Substitutions in a minibinder designed against a bacterial group 1 truncated hemoglobin

The starting design was a helical minibinder of 63 residues, with its second and third helices lying against the target, a bacterial group 1 truncated hemoglobin. All structures and outcomes described here were computed, and none was measured.

Target sequence: MSEGSLFDRLGGRPTFEKVHKVFYDKIYEHPWLAPYFKGVDQKTIENQQTDFMISNMGGGRVYSGRFPKPAHQHMNISAELFEVRNCLLQDSLKECDIPQELAEQWLKIDYAFKHSLVKSGAHECVKRFFTDEILDFPKPSG

Starting design: QSEEEKIAKEAIQKALEFYRENGDGNDAFAFLIQLLLEYDISEEYWSIALDLLYDLIEEKEQQ

The two are predicted to dock like this:
């Protein structure tokens, strides 16, 4: 029994919940990222991201949400904004003492969705429903 | 660009076949990710592979 799934090797759901609590605490306080989550309950998004990553790391079929692309179709996520988010995830994994080898695999899986999420501008965004908003916030000064 | 790209394309086709047999897109993505890990595919191909699988699944759902 040298290796289980990534889910098993990471220590199961409690590890994912810990990492995502730290991660979304950082996101909800970030001057550029936080506006994209206005009106979204943090615990709800933590649970969704936890389910998503567990499902993609061999922890069973627990994620039932939309694919990442349509789930973010209303958000003008630039390559730069995605990299900011990626840095916060790196910091969160380190703060939670995730072993480097496992953290690298986590980051690889997360980064794989970059192409599906990143847009060249607001013109590529689509409302998810007719009362939805297109989210496009400028990078803060400084 | 030739051999690793070929292996990545084969992984995408296997994931699409998995989708056709099971009918769940999220499971197909998870399957593709496991293949990309198993085959040790370079990070640069992962994002494109997932996006291509999404497009192929969406085309199927429109038929």
């Amino acid at each position: 029994m040298s290796e289980g799934s990534l889910f098993d090797r990471l220590g199961g759901r409690p590890t994912f919940e810990k990492v995502h609590k730290v991660f979304y605490d950082k996101i909800y306080e970030h001057p550029w990222l936080a506006p994209y989550f206005k009106g979204v309950d943090q615990k709800t998004i933590e649970n969704q991201q936890t389910d998503f990553m567990i499902s993609n790391m061999g922890g069973g079929r627990v994620y039932s949400g939309r694919f990442p692309k349509p789930a973010h179709q209303h958000m003008n996520i630039s390559a730069e904004l995605f990299e900011v988010r990626n840095c916060l995830l790196q910091d969160s994994l380190k703060e939670c003492d995730i072993p480097q080898e496992l953290a690298e695999q986590w980051l690889k899986i997360d980064y794989a969705f970059k192409h599906s999420l990143v847009k060249s501008g607001a013109h590529e965004c689509v409302k998810r429903f007719f009362t939805d908003e297109i989210l496009d916030f400028p990078k803060p000064s400084g | 660009q030739s051999e690793e790209e070929k292996i990545a394309k084969e992984a995408i086709q296997k994931a699409l076949e998995f989708y056709r047999e099971n009918g769940d897109g999220n499971d197909a993505f998870a399957f593709l990710i496991q293949l990309l890990l198993e085959y040790d595919i370079s990070e640069e191909y992962w994002s494109i592979a997932l996006d291509l699988l999404y497009d192929l699944i969406e085309e199927k759902e429109q038929q």

On binder helix 2, F29 rested against target F67, I33 met target N56, I109 and F113, and D27 formed a salt bridge with target R61. On helix 3, W46, L50 and Y54 supplied nonpolar contacts, while D51 and D55 paired with target K69. Residues belong to the binder unless marked as the target's. Each design was made from, and compared with, the best one so far, called the template.

(1) L37Q replaced a helix 2 leucine that grazed target L6, Q105 and I109. The design scored about level with the template, which was kept. Q37 still brushed target Q105 and I109, suggesting that the position contributed little in this arrangement.

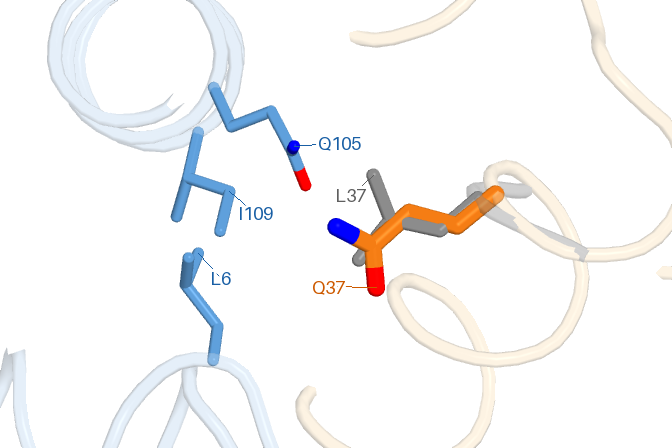
L37Q beside target L6, Q105 and I109, with the old side chain in gray, the new one in orange and target residues in blue. Only one of the repeated predictions is pictured each time, with dashes for its possible hydrogen bonds; the text goes by what most predictions agree on, which may be fewer bonds.

(2) D40E lengthened an acidic loop residue in slight contact with target K108. Predicted binding was essentially unchanged, and D40 stayed. E40 made no lasting target contact, so the extra reach apparently added nothing.

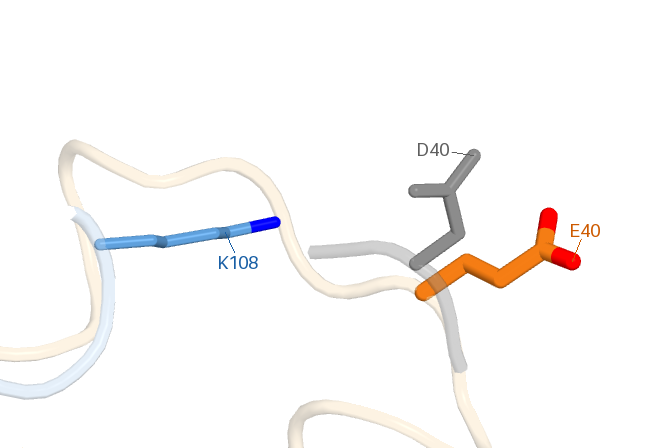
D40E beside target K108.

(3) E43S shortened a helix 3 glutamate that lay against target K108. The result was a near tie, leaving the template in place. Serine maintained the contact, which suggested that the negative charge was dispensable here.

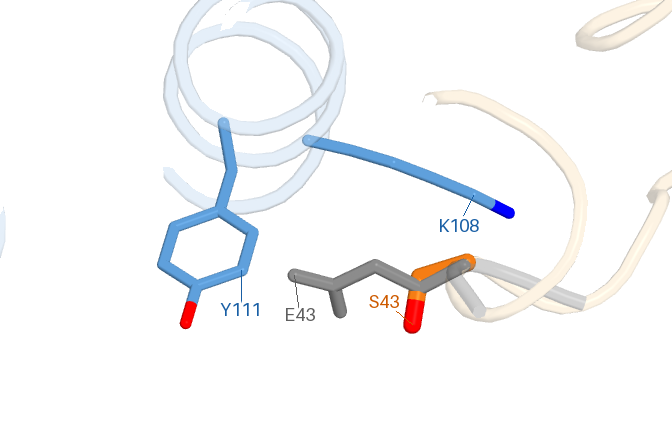
E43S with target K108 and Y111.

(4) F29I/I48A changed the helix 2 phenylalanine resting on target F67 and a helix 3 isoleucine with no stable target contact. The design was predicted to bind more tightly and became the template. I29 reached target F113 as well as F67, while A48 stayed off the interface. A branched aliphatic side chain may have fitted these aromatic rings better, although neither substitution was tested alone.

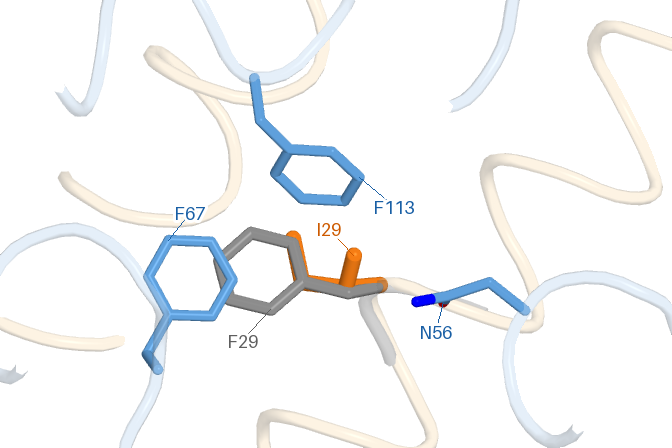
F29I with target N56, F67 and F113.

(5) A11L/I29M/E43S altered a helix 1 alanine outside the interface, the isoleucine against target F67 and F113, and a glutamate that now skimmed target K108 and Y111. It scored about the same as the template and was not adopted. M29 retained the aromatic partners, S43 lay against target K108, and L11 had no steady target contact. Position 29 appeared to accept either aliphatic shape.

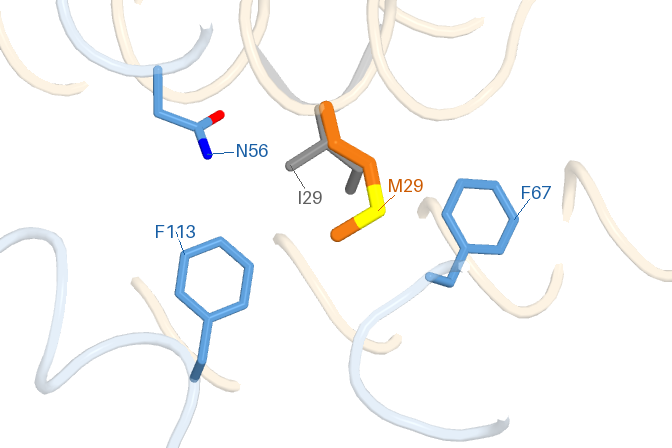
I29M with target N56, F67 and F113.

(6) D27G/A30I, on helix 2, removed the aspartate paired with target R61 and enlarged an alanine lightly touching target S55 and N56. Predicted binding weakened, and the template was retained. I30 settled against target S55, N56 and R61, but G27 formed no salt bridge, and N26 lost contact with target Y63. The missing charge pair, or glycine's tendency to loosen a helix, may have outweighed the added packing.

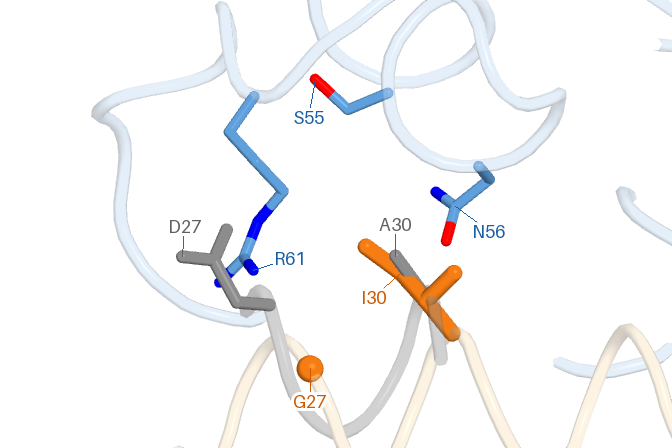
D27G/A30I with target S55, N56 and R61.

(7) I41Q changed a loop residue whose backbone was hydrogen-bonded to target K108. The design scored far below the template and was dropped. Q41 only grazed that lysine and the hydrogen bond disappeared, although L37, E43 and S47 gained contacts. Since glutamine has the same backbone groups, the isoleucine side chain probably mattered by holding the loop in position.

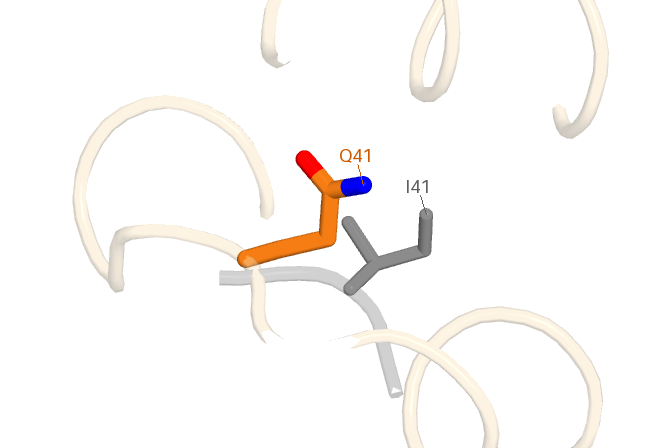
I41Q, with no target residue near enough to be drawn.

(8) W46D put a small acidic residue in place of the helix 3 tryptophan covering target K108, I109 and A112. This design scored above the template and replaced it. D46 formed a salt bridge with target K108, and L37 now sat firmly against target Q105, K108 and I109. Elsewhere, N26 lost its contact with target Y63 and its hydrogen bond to target G65, and D27 packed less closely against target R61. The likely benefit was a complementary charge, perhaps with room for L37 to approach.

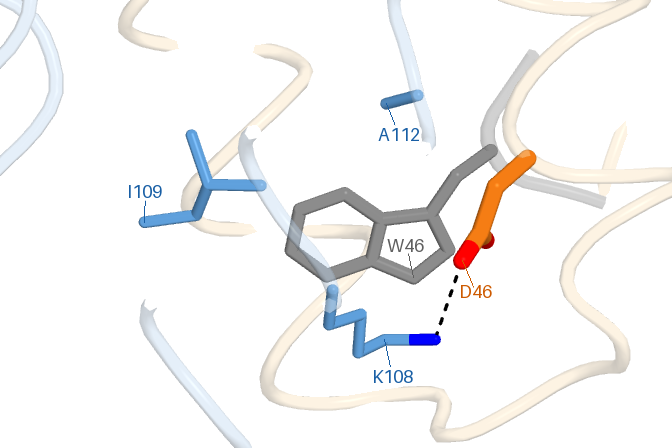
W46D with target K108, I109 and A112.

(9) L37T exchanged the leucine now seated against target Q105, K108 and I109 for threonine. The design was predicted to bind far more weakly, so leucine remained. T37 only skimmed target K108 and I109, and D51 lost packing with target S116, though E44 gained a hydrogen bond to target H115. Threonine was probably too short and polar for this patch, and it also suits helices poorly. The contrast with design 1 may reflect the different replacement or a larger role for L37 after W46D.

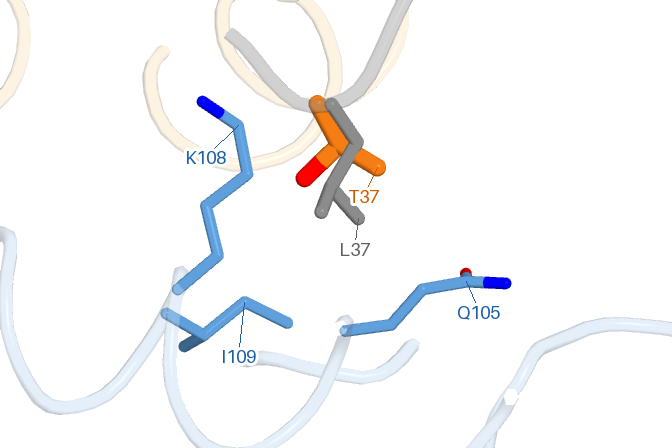
L37T with target Q105, K108 and I109.

(10) N26V replaced a helix 2 asparagine left in marginal contact with target G65 and F67. No appreciable change in binding was predicted, and the template stood. V26 did lie against target R61 and F67, but these closer contacts brought no evident advantage.

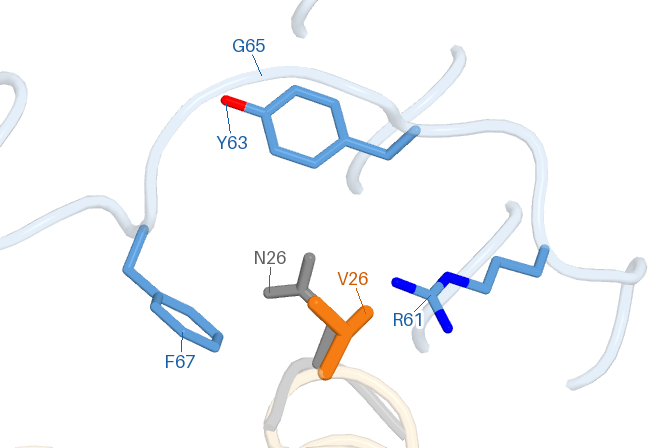
N26V with target R61, Y63, G65 and F67.

(11) L36M/Y54N/D55H changed a helix 2 leucine grazing target K108, the helix 3 tyrosine lying across target F67, K69 and P70, and the adjacent aspartate paired with target K69. The design fell far below the template and was set aside. M36 brushed target K108 and A112, N54 traded the ring's packing for a hydrogen bond to target S116, and H55 had no stable partner. Losing the aromatic contact together with the salt bridge was a plausible cause, though the individual effects were not separated.

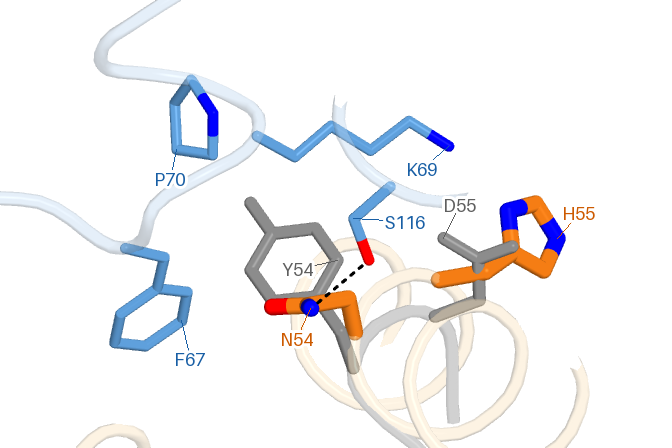
Y54N/D55H with target F67, K69, P70 and S116.

(12) D24E/L37W/Y54I altered a loop aspartate salt-bridged to target R61, the leucine against target Q105, K108 and I109, and the tyrosine on target F67, K69 and P70. It scored far below the template, which was kept. The binder could not be placed reliably, so no new contacts could be assigned. Crowding by tryptophan and loss of the tyrosine ring were both possible explanations.

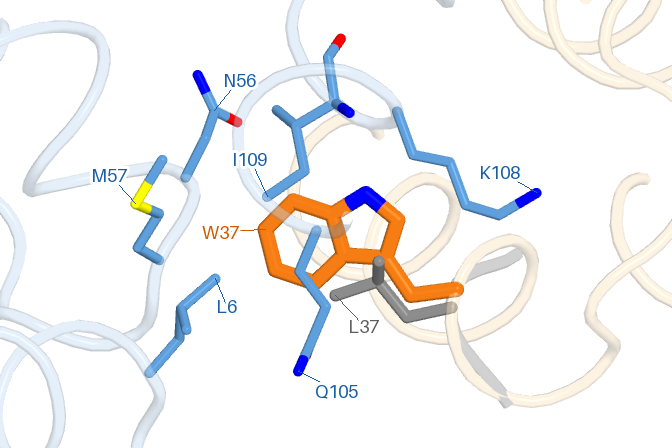
L37W, laid onto the earlier design's pose, with target L6, N56, M57, Q105, K108 and I109.

(13) L36W/D51H enlarged the leucine near target K108 and replaced a helix 3 aspartate that paired with target K69, lay against target H115 and hydrogen-bonded to target S116. Much weaker binding was predicted, and neither substitution was kept. The modelled position of the binder was uncertain. Histidine may have disrupted the aspartate's polar network, but added bulk at position 36 could also have contributed.

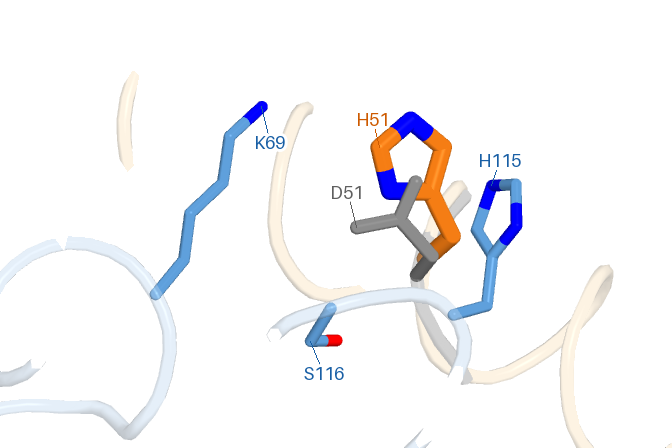
D51H with target K69, H115 and S116.

(14) N26M/A30I changed two lightly engaged helix 2 residues, the asparagine near target G65 and F67 and the alanine near target S55 and N56. The design was predicted to bind more tightly and was carried forward as the template. M26 extended across target R61, Y63 and F67, and I30 met target S55. The larger nonpolar side chains probably filled loosely packed space. A30I had also appeared in design 6, there without D27, but its own contribution was never isolated.

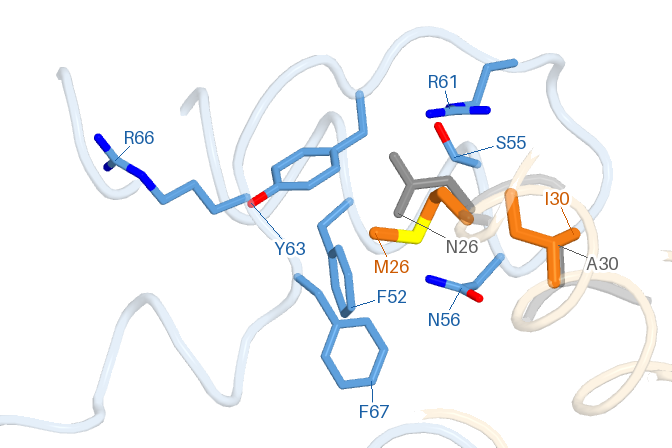
N26M/A30I with nearby target residues, including S55, N56, R61, Y63 and F67.

(15) I33L/L37M/S47D replaced the isoleucine against target I109 and F113, the leucine against target Q105, K108 and I109, and a helix 3 serine hydrogen-bonded to the backbone of target A112, K114 and H115. The design scored far lower and was discarded. No dependable arrangement of the complex emerged. Aspartate cannot donate hydrogen bonds to backbone carbonyls as serine can, which offered one explanation, although the reshaped nonpolar residues may also have fitted poorly.

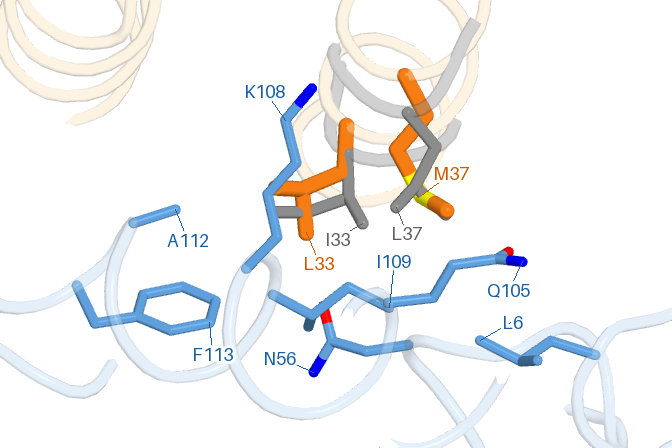
I33L/L37M with nearby target residues, including Q105, K108, I109 and F113.

(16) Q34H/E43W changed a helix 2 glutamine hydrogen-bonded to the backbone of target N56 and the glutamate now resting on target Y111. Predicted binding was far weaker, and the template was unchanged. The placement was too uncertain for contacts to explain the result. Histidine may have failed to reach the target backbone, or tryptophan may have been too large for a site that had tolerated serine.

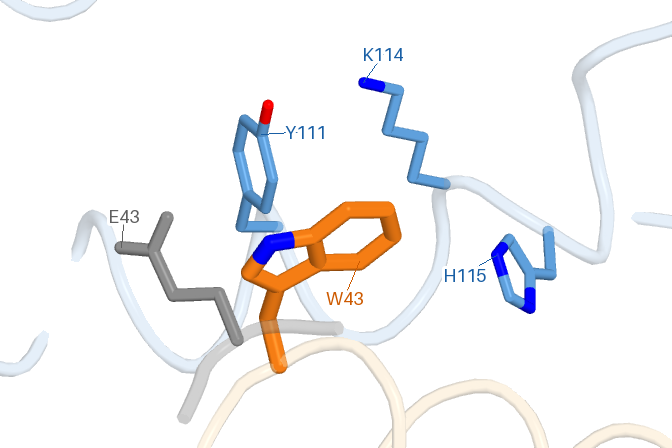
E43W with target Y111, K114 and H115.

(17) L16Y/L50V/D55N altered a helix 1 leucine outside the interface, the helix 3 leucine against target A112 and F113, and the aspartate paired with target K69. The design scored above the template and succeeded it. Y16 made no steady target contact, V50 kept the leucine's partners, and N55 held target K69 through a hydrogen bond instead of a salt bridge. S47 lost its hydrogen bond to target A112. These contacts did not explain the gain, and no single substitution could be credited.

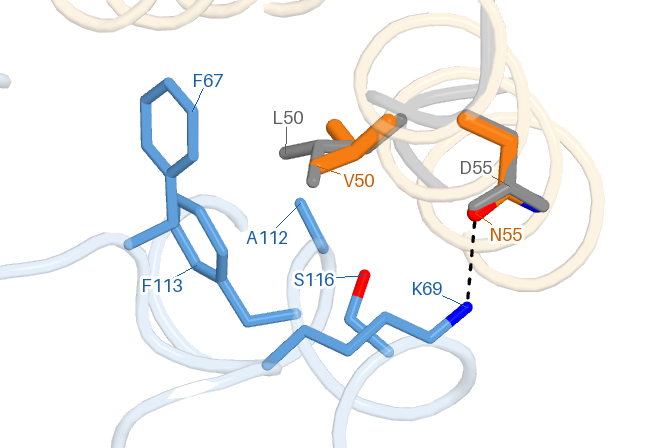
L50V/D55N with target F67, K69, A112, F113 and S116.

Design 17 was the best overall. It carried L16Y/N26M/F29I/A30I/W46D/I48A/L50V/D55N, scored far above the starting design and had a confidently predicted interface.

Final design: QSEEEKIAKEAIQKAYEFYRENGDGMDAIIFLIQLLLEYDISEEYDSAAVDLLYNLIEEKEQQ

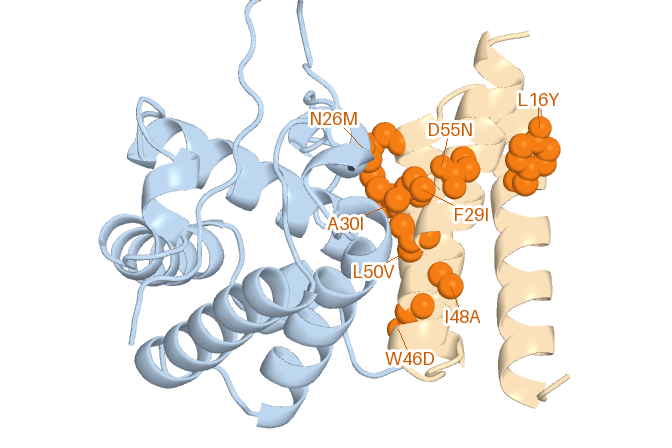
The whole final complex, with the target in pale blue, the binder in pale orange and side chains that differ from the start as orange spheres.

For this target, the predictions favored a nonpolar binder face built mostly from medium-sized side chains. M26 and I29 covered target F67, I30 met target S55 and N56, and I33, L37 and V50 lined the patch formed by target I109, A112 and F113. Y54 added an aromatic ring against target F67, K69 and P70. Around this face, the favored designs placed acids opposite the target's basic residues: D24 and D27 at target R61, D40 and D46 at target K108, and D51 at target K69. Aspartate was preferred to tryptophan at position 46, whereas a neutral amide sufficed at 55. Q34 and the small S47 bonded to the target backbone, and I41 appeared to support the loop beside target K108.

The predictions argued most directly against glutamine at position 41 and, with D46 present, threonine at 37. Less certainly, because the substitutions came in groups, they disfavored removing the acids at 27 and 51 or the ring at 54, placing histidine at 34 or aspartate at 47, and introducing tryptophan at 36, 37 or 43.